Client: Which surface of the target does this antibody Fv cover? The target is the KH type-2 domain of small ribosomal subunit protein uS3 from Desulfovibrio desulfuricans.

Target: IRAFVKKLLYHAGLSKIEIERAGGKVRLILSTARPGIVIGRKGVEIEKLRNDLRQKFGREFSLEVNEIR

Starting design: VH: QVQLVQSGAEVKKPGASVKVSCKASGYTFTDYFTHWVRQAPGQGLEWMGYILSKVDLIKYNEKFRGKATMTSDTSASTAYMELSSLRSDDTAVYYCARAADIESGFDYWGQGTTVTVSS VL: DIVMTQSPSTLSASVGDRVTITCKASQDIDDGLAWYQQKPGKAPKLLISDATKLHSGVPSRFSGSGSGTEFTLTISSLQPDDFATYFCQQYESQPYTFGQGTKLEIK

The predicted pose of the binder on its target:
Amino acid sequence: IRAFVKKLLYHAGLSKIEIERAGGKVRLILSTARPGIVIGRKGVEIEKLRNDLRQKFGREFSLEVNEIR
Amino acid sequence: QVQLVQSGAEVKKPGASVKVSCKASGYTFTDYFTHWVRQAPGQGLEWMGYILSKVDLIKYNEKFRGKATMTSDTSASTAYMELSSLRSDDTAVYYCARAADIESGFDYWGQGTTVTVSS
Amino acid sequence: DIVMTQSPSTLSASVGDRVTITCKASQDIDDGLAWYQQKPGKAPKLLISDATKLHSGVPSRFSGSGSGTEFTLTISSLQPDDFATYFCQQYESQPYTFGQGTKLEIK
Repeated sequence: IRAFVKKLLYHAGLSKIEIERAGGKVRLILSTARPGIVIGRKGVEIEKLRNDLRQKFGREFSLEVNEIR
Repeated sequence: QVQLVQSGAEVKKPGASVKVSCKASGYTFTDYFTHWVRQAPGQGLEWMGYILSKVDLIKYNEKFRGKATMTSDTSASTAYMELSSLRSDDTAVYYCARAADIESGFDYWGQGTTVTVSS
Repeated sequence: DIVMTQSPSTLSASVGDRVTITCKASQDIDDGLAWYQQKPGKAPKLLISDATKLHSGVPSRFSGSGSGTEFTLTISSLQPDDFATYFCQQYESQPYTFGQGTKLEIK
């Protein structure tokens, strides 16, 4: 999971990836200086990421994007 | 005719919980951020966080993490905020508001939901 | 957290006056600032976004200026409908924060 997300988001300036598992749900916490690049207008970029994760790993992820200064 | 209609006023005792709803109409709910903002009596506005329902993307202001739980029902175009373990200092008006992008102004607001926590 | 400080806290003015409200950010927020109007018992209403962009349907007597750390809202000719509380809000850095408000009262 971490390696796949890291590969997909190198172009978006991703600094840190945290993965939390609680019950059957996986939460992906993405830290970036540029949240707008990761999310995209109307969430288009982050939607693509979620779809790619579902296709690759066969599960739904919850997402959080944190700003790092 | 963009509109956000919130659930009605609530009176609760300390220790209870409350779930406020925010029903969107006149726009594609999944394309917009829904923010939650509170206004305590005689105080200013505090940003509580947002949800982008398109991808279940949620961000909390850390001050409210654990107190507030944000969810949505995309089929009903409705955002929810649940407040747990209510205390008297949770007494406030709670607003939902929409934004087109992560860094933009809040262009439409719900009418507000008054939550009163008293013994 | 970025602290947004408004001045004055209360402003008394007459219909037809030109009024200016100032908002100062504790850090550079570029142009990531909005102005809102709030009347008692009602939700805030967006007036200005990105420091200077007038929101659709807002009268042209409202204008915004500034960038970085100092911002102003100007009402060029005050109307009876303009007596309200005004808030600035930054959305450059999370958590998003609001100024404490400026109450504009009839003189």

Consultant: It covers the target's helical residues Ile39, Ile46, Glu47 and Arg50, the loop around Lys42, and the strand from Ser62 to Glu67. Numbering is sequential along each chain, and binder residues are marked heavy-chain or light-chain. Structures and effects alike come from computational prediction, not measurement.

Client: The first round is heavy-chain D56Q+L57W. The aspartate forms a salt bridge with target Lys25, and the leucine rests against Ile39, Leu63 and Glu64. Does the variant bind more tightly than our reference, the starting design?

Consultant: No, predicted binding is weaker. No reliable binding arrangement emerges, so crowding by tryptophan and loss of the salt bridge are only possible causes.

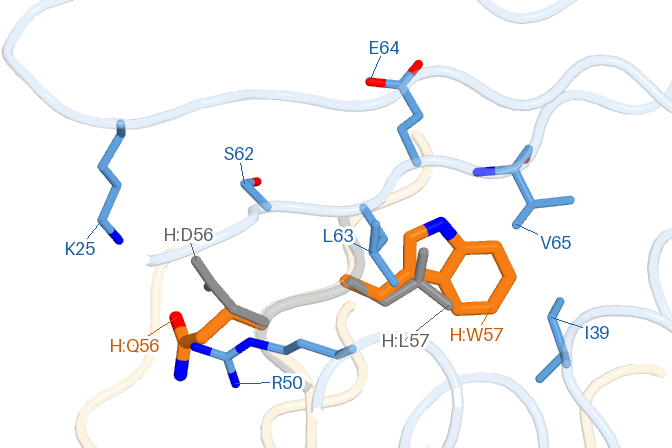
Heavy-chain D56Q+L57W, with old side chains gray, new ones orange, and target residues including Lys25, Ile39 and Leu63 blue. Dashes in these pictures mark polar contacts in a single prediction; the discussion ignores those that don't recur across predictions.

Client: In heavy-chain Y50K+K54L, the tyrosine grazes target Ile39 and Val65, while the original lysine pairs with Glu47 and hydrogen-bonds to the Lys42 backbone. Is this the better binder?

Consultant: No, it is predicted worse, and its placement is uncertain. Leucine cannot make either polar contact, which may contribute. The reference stays.

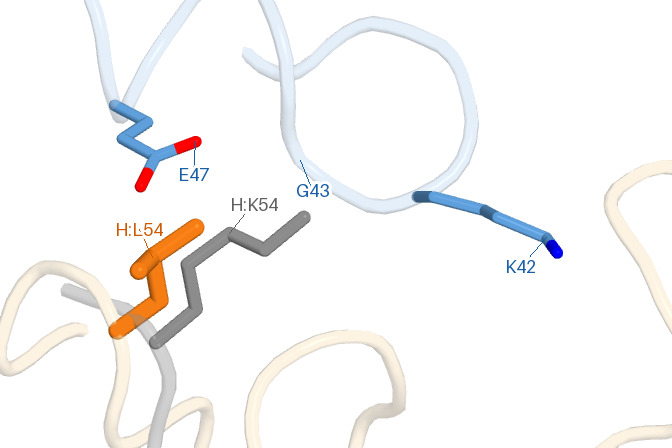
Heavy-chain K54L, overlaid on the earlier pose, near target Lys42 and Glu47.

Client: Would heavy-chain Y50E+D101T disrupt binding? It replaces that tyrosine and an aspartate that brushes target Arg41 and Lys42.

Consultant: Yes, modelled binding suffers, so neither is kept. The geometry is unresolved, but a charge may be unwelcome beside the target's nonpolar Ile39 and Val65.

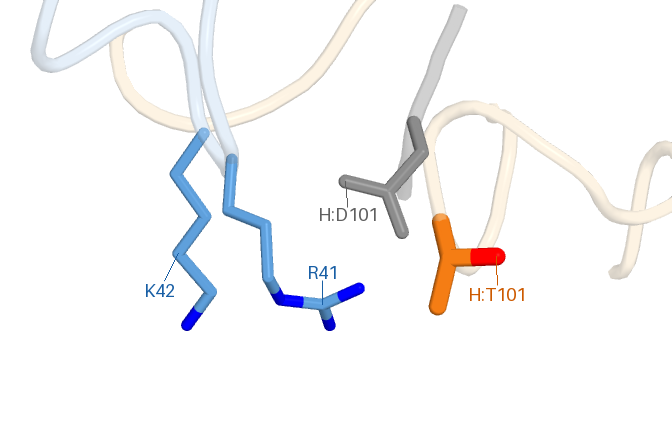
Heavy-chain D101T, overlaid on the earlier pose, near target Arg41 and Lys42.

Client: Heavy-chain L52Q+L57W replaces one leucine skimming target Ile39 and Gly43, and another contacting Ile39, Leu63 and Glu64. Does binding go down?

Consultant: Yes, it is predicted to go down, and the reference stands. Both tryptophan variants lack a dependable pose, which suggests excess bulk, though neither isolates that mutation.

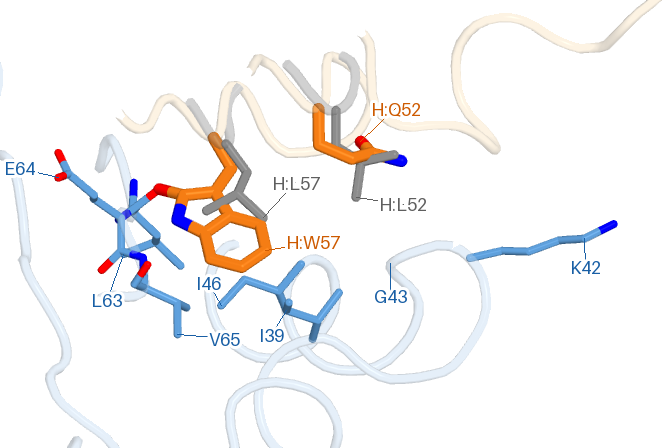
Heavy-chain L52Q+L57W near target Ile39, Gly43 and Leu63.

Client: In heavy-chain V55A + light-chain H55Q, the valine touches target Ile46, Glu47 and Arg50, while the histidine has no stable contact. True or false: this costs binding.

Consultant: False; predicted binding gains greatly, and this becomes the reference. Alanine keeps target Ile46 and Glu47 but gives up packing and a backbone hydrogen bond with Arg50. Heavy-chain Leu57 now reaches target Ile46, so a smaller neighbour may let the loop settle closer. The glutamine makes no lasting contact, though it could contribute indirectly.

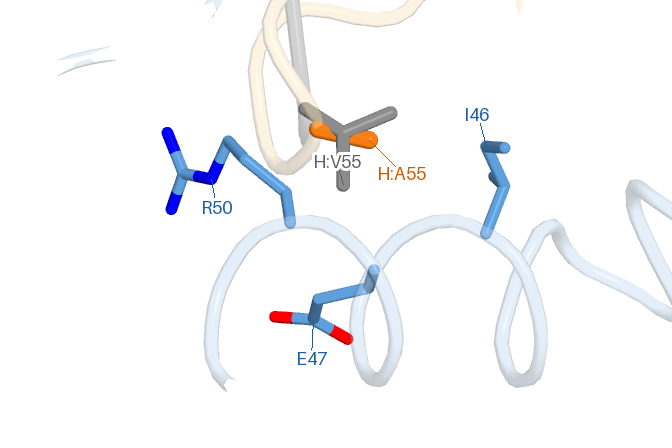
Heavy-chain V55A near target Ile46, Glu47 and Arg50.

Client: What does heavy-chain I102V + light-chain D30K do to affinity? The isoleucine lies against target Ile39, and the aspartate has no regular partner.

Consultant: It raises predicted affinity, and both carry forward. Valine still meets target Ile39, and lysine finds no steady partner, so the contacts leave the gain unexplained.

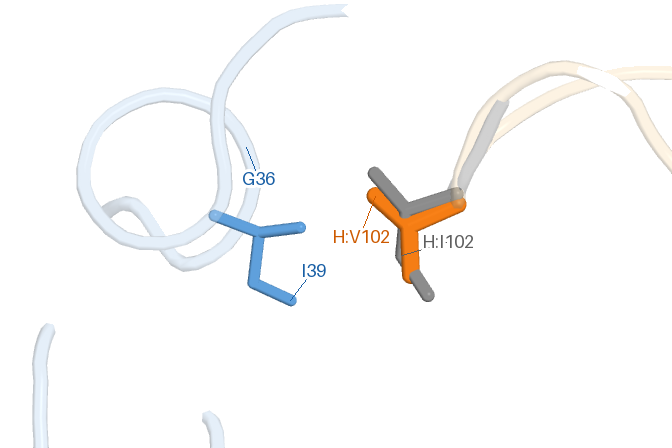
Heavy-chain I102V near target Gly36 and Ile39.

Client: Take heavy-chain D56N+A100V. The aspartate pairs with target Lys25, touches Arg50 and Ser62, and bonds backbone to backbone with Leu63. The alanine hardly reaches Lys42. Is binding tighter?

Consultant: Yes, it is predicted tighter, giving a new reference. Asparagine drops target Lys25 and Arg50, keeps Ser62 and Leu63, and hydrogen-bonds to the Phe61 backbone. Its amide can donate a hydrogen bond, which aspartate cannot. Valine adds packing against target Lys42, so either mutation may be responsible.

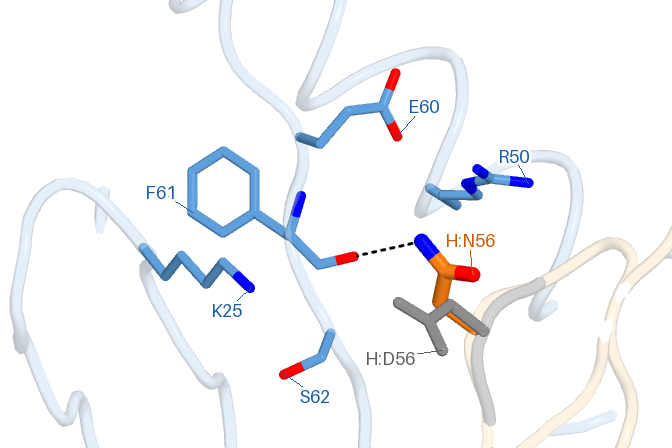
Heavy-chain D56N near target Lys25, Phe61 and Ser62.

Client: Is heavy-chain D101Q + light-chain Q94N the better binder? The aspartate now hydrogen-bonds to the target's Lys42 backbone, and the light-chain glutamine's backbone bonds to target Glu67.

Consultant: No, it is predicted far worse and is dropped. The light-chain bond survives, but the new glutamine switches to target Arg41. Despite added contacts around Lys42, heavy-chain Ala55 loses target Glu47 and heavy-chain Leu57 loses target Ile46, suggesting a shift away from the helix.

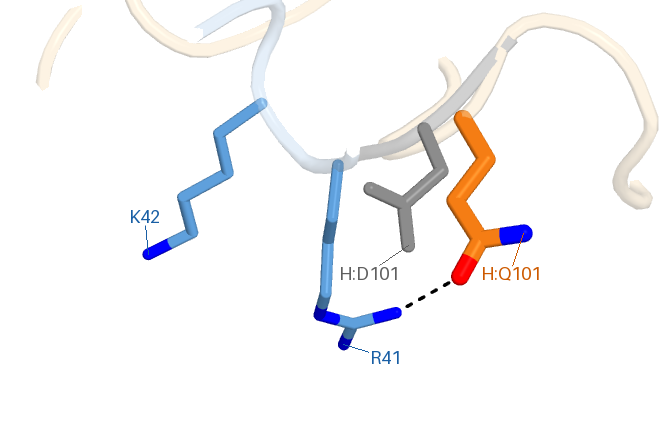
Heavy-chain D101Q near target Arg41 and Lys42.

Client: Would heavy-chain A55V+N56G disrupt binding? The alanine contacts target Ile46 and Glu47, and the asparagine holds Phe61, Ser62 and Leu63.

Consultant: Yes, severely in the prediction, so the reference stays. Valine regains target Arg50, but glycine only brushes Leu63, and heavy-chain Leu57 loses target Ile46. Extra bulk next to a flexible glycine may unseat the loop.

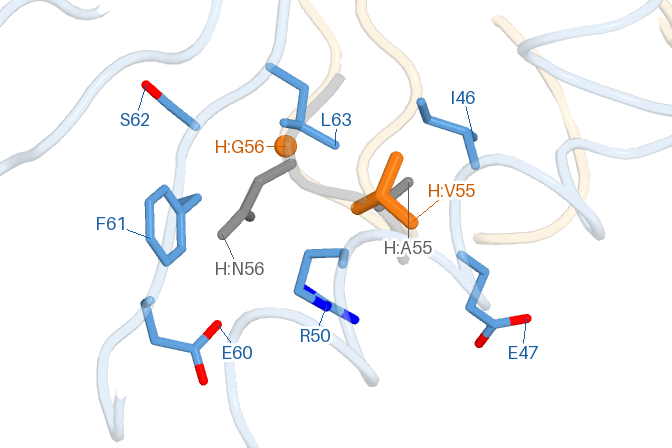
Heavy-chain A55V+N56G near target Ile46, Arg50 and Leu63.

Client: With heavy-chain Y50H+L57M, does binding go down? The tyrosine lightly touches target Ile39 and Val65, and the leucine spans Ile39, Ile46 and Leu63 through Val65.

Consultant: Yes, computed binding falls sharply, and neither is kept. Methionine retains those partners except target Glu64, while histidine has no stable contact. Heavy-chain Phe33 also loses target Ile39, and heavy-chain Ala55 loses target Glu47. Shape probably matters here as well as hydrophobicity.

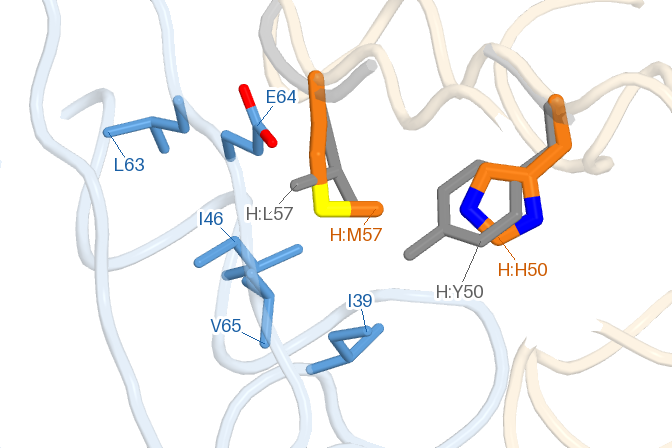
Heavy-chain Y50H+L57M near target Ile39, Ile46 and Val65.

Client: Heavy-chain N56G + light-chain Q94M replaces the asparagine along target Phe61 to Leu63 and the glutamine bonded to Glu67. True or false: binding is lost.

Consultant: True, some predicted binding is lost, and the reference holds. Glycine keeps only the backbone bond to target Leu63, and methionine scarcely meets Glu67. Either missing hydrogen bond could matter.

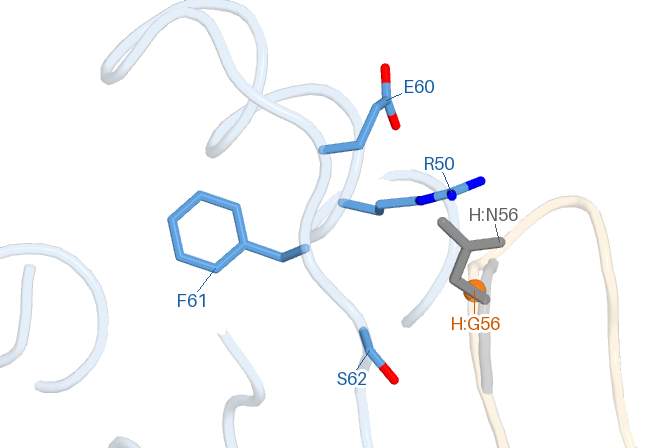
Heavy-chain N56G near target Phe61 and Ser62.

Client: What does heavy-chain N56V + light-chain Q55H do to affinity? It changes that same asparagine and a glutamine without a steady contact.

Consultant: It lowers predicted affinity, so both are discarded. Valine touches target Arg50 and Ser62 and keeps the Leu63 bond, but its side chain cannot bond to Phe61, a plausible cost. Histidine finds no partner.

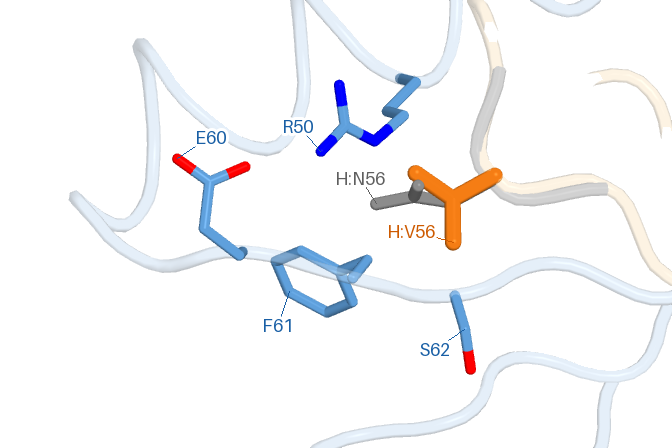
Heavy-chain N56V near target Arg50, Phe61 and Ser62.

Client: Does heavy-chain D101N + light-chain Q94E bind more tightly? The current residues bond to the target's Lys42 backbone and Glu67, respectively.

Consultant: No, modelled binding is weaker, and the reference remains. Both bonds persist, so the contacts offer no explanation. Charge might: an acid disappears near target Lys42, and another appears near Glu67.

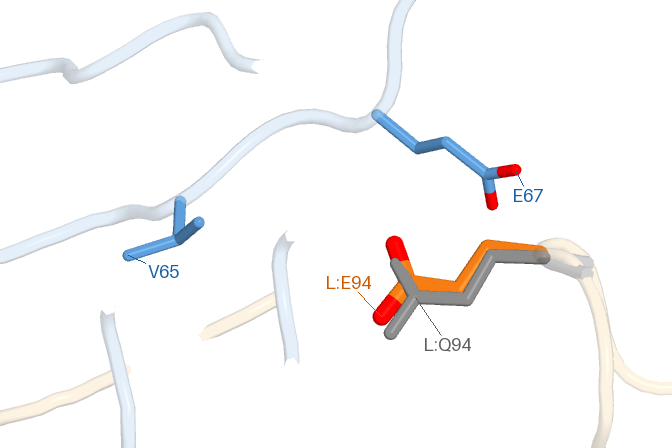
Light-chain Q94E near target Val65 and Glu67.

Client: In heavy-chain D101E + light-chain S93N, the aspartate bonds to the target's Lys42 backbone and the serine to Glu67. Is this the better binder?

Consultant: No, it is predicted much worse and is set aside. Both bonds remain, glutamate adds a salt bridge to target Arg41, and asparagine touches Arg69. Heavy-chain Glu103 now sits near target Glu67, so repulsion may contribute, but the contacts hardly explain so large a loss.

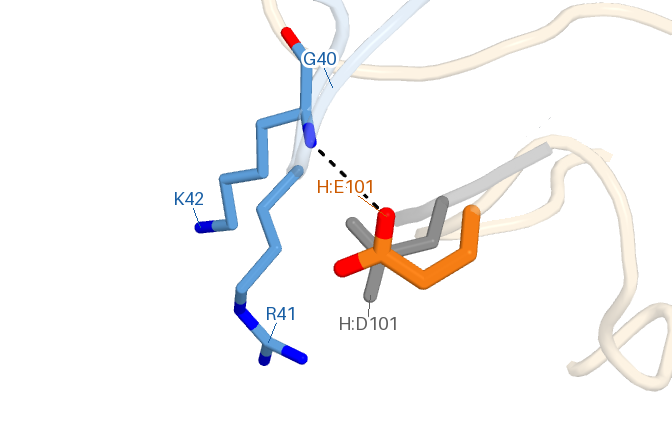
Heavy-chain D101E near target Arg41 and Lys42.

Client: Would heavy-chain K54Y + light-chain Q94E disrupt binding? The lysine engages target Lys42, Glu47 and Arg50, and the glutamine bonds to Glu67.

Consultant: Yes, predicted binding is badly disrupted, with no trustworthy placement. Removing the salt bridge to target Glu47 while adding an acid near Glu67 is a likely cause. The reference stays.

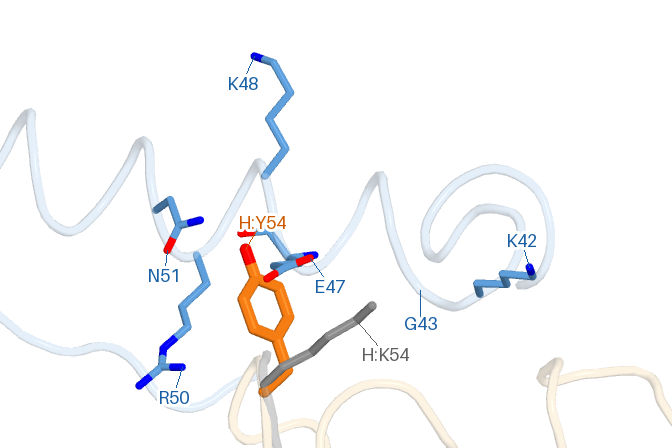
Heavy-chain K54Y, overlaid on the earlier pose, near target Lys42, Glu47 and Arg50.

Client: After heavy-chain N56G + light-chain K30D, does binding go down? The asparagine lines target Phe61 to Leu63, and the lysine has no consistent contact.

Consultant: Yes, steeply in the prediction, and neither carries forward. Glycine again keeps just the target Leu63 bond, and aspartate makes no stable contact. The drop exceeds that of heavy-chain N56G + light-chain Q94M, hinting that light-chain Lys30 helps indirectly.

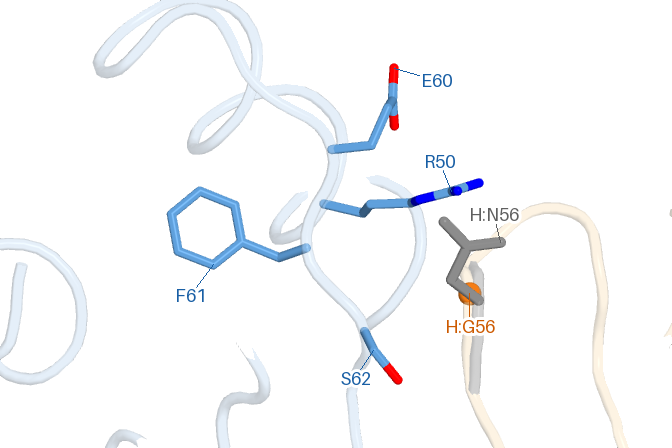
Heavy-chain N56G near target Arg50, Phe61 and Ser62.

Client: True or false: heavy-chain F33L+K59R costs binding. The phenylalanine leans on target Ile39, and the lysine hydrogen-bonds to Asn66.

Consultant: True, the computed loss is large, so the reference stands. Arginine keeps target Asn66 and adds a salt bridge to Glu64, but leucine misses Ile39, and heavy-chain Ala55 loses target Glu47. The new charge pair apparently cannot replace that packing.

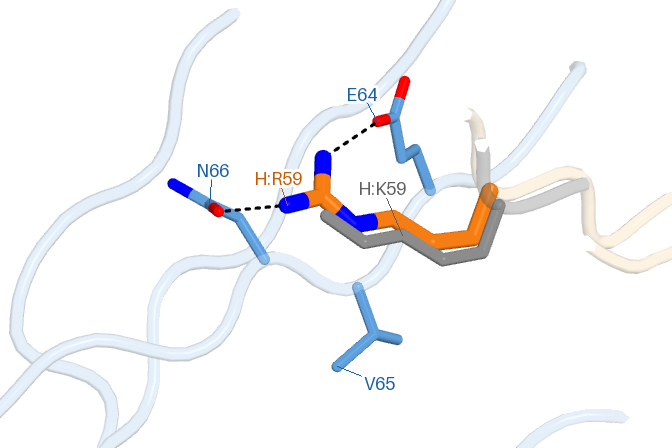
Heavy-chain K59R near target Glu64 and Asn66.

Client: What does heavy-chain L52H+K54N do to affinity? The leucine grazes target Gly43 and Ile46, and the lysine pairs with Glu47 and bonds to Lys42 and Arg50.

Consultant: It greatly lowers predicted affinity, and neither is kept. Histidine bonds to the target's Lys42 backbone and touches Gly43. Asparagine hydrogen-bonds to Glu47 and Arg50, but the salt bridge is gone, and heavy-chain Leu57 loses target Ile46. Those losses may outweigh the additions.

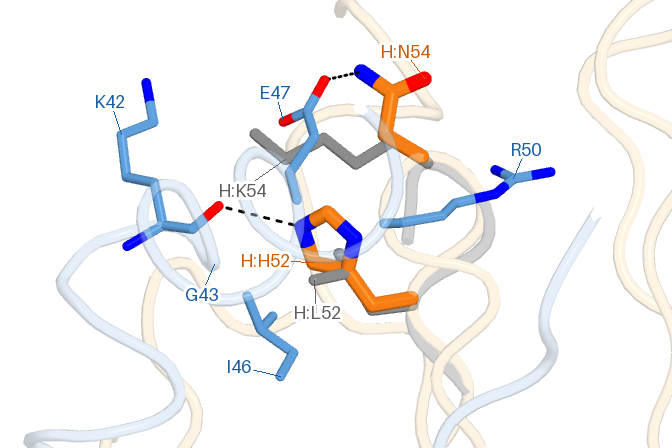
Heavy-chain L52H+K54N near target Lys42, Gly43 and Glu47.

Client: Which design is best overall?

Consultant: The one carrying heavy-chain V55A+D56N+A100V+I102V and light-chain D30K+H55Q, predicted to bind far better than the start, with a confidently modelled interface.

Final design: VH: QVQLVQSGAEVKKPGASVKVSCKASGYTFTDYFTHWVRQAPGQGLEWMGYILSKANLIKYNEKFRGKATMTSDTSASTAYMELSSLRSDDTAVYYCARAVDVESGFDYWGQGTTVTVSS VL: DIVMTQSPSTLSASVGDRVTITCKASQDIKDGLAWYQQKPGKAPKLLISDATKLQSGVPSRFSGSGSGTEFTLTISSLQPDDFATYFCQQYESQPYTFGQGTKLEIK

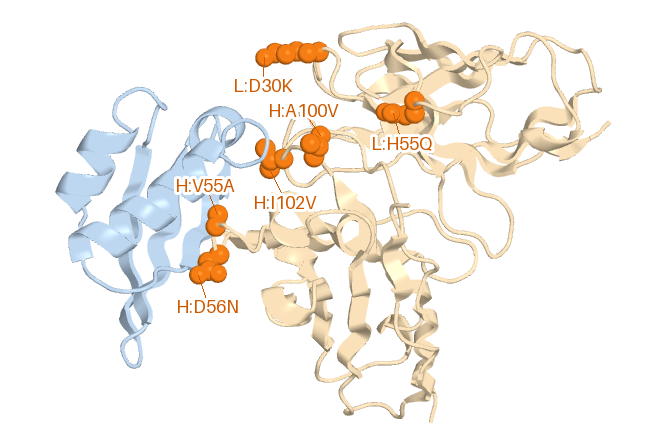
The whole final complex, with the target pale blue, the binder pale orange, and side chains that differ from the start as orange spheres.

Client: What does this target want from a binder?

Consultant: Mutations come in pairs here, so individual preferences are inferences. The predictions favor an interface centred on the second heavy-chain binding loop: positive Lys54 facing target Glu47, small Ala55 against the helix, Asn56 donating a hydrogen bond to the target's Phe61 backbone, and nonpolar Leu57 between target Ile39, Ile46 and the strand. The backbones of heavy-chain Asn56 and Ile58 pair with target Leu63.

Around that core, they favor aromatic heavy-chain Phe33 and compact Val102 on target Ile39, heavy-chain Val100 and short, acidic Asp101 at target Lys42, and neutral, polar light-chain Ser93 and Gln94 at target Glu67. They disfavor extra bulk at heavy-chain positions 55 and 57, glycine at heavy-chain 56, an acid at light-chain 94, and new salt bridges gained at the expense of existing packing.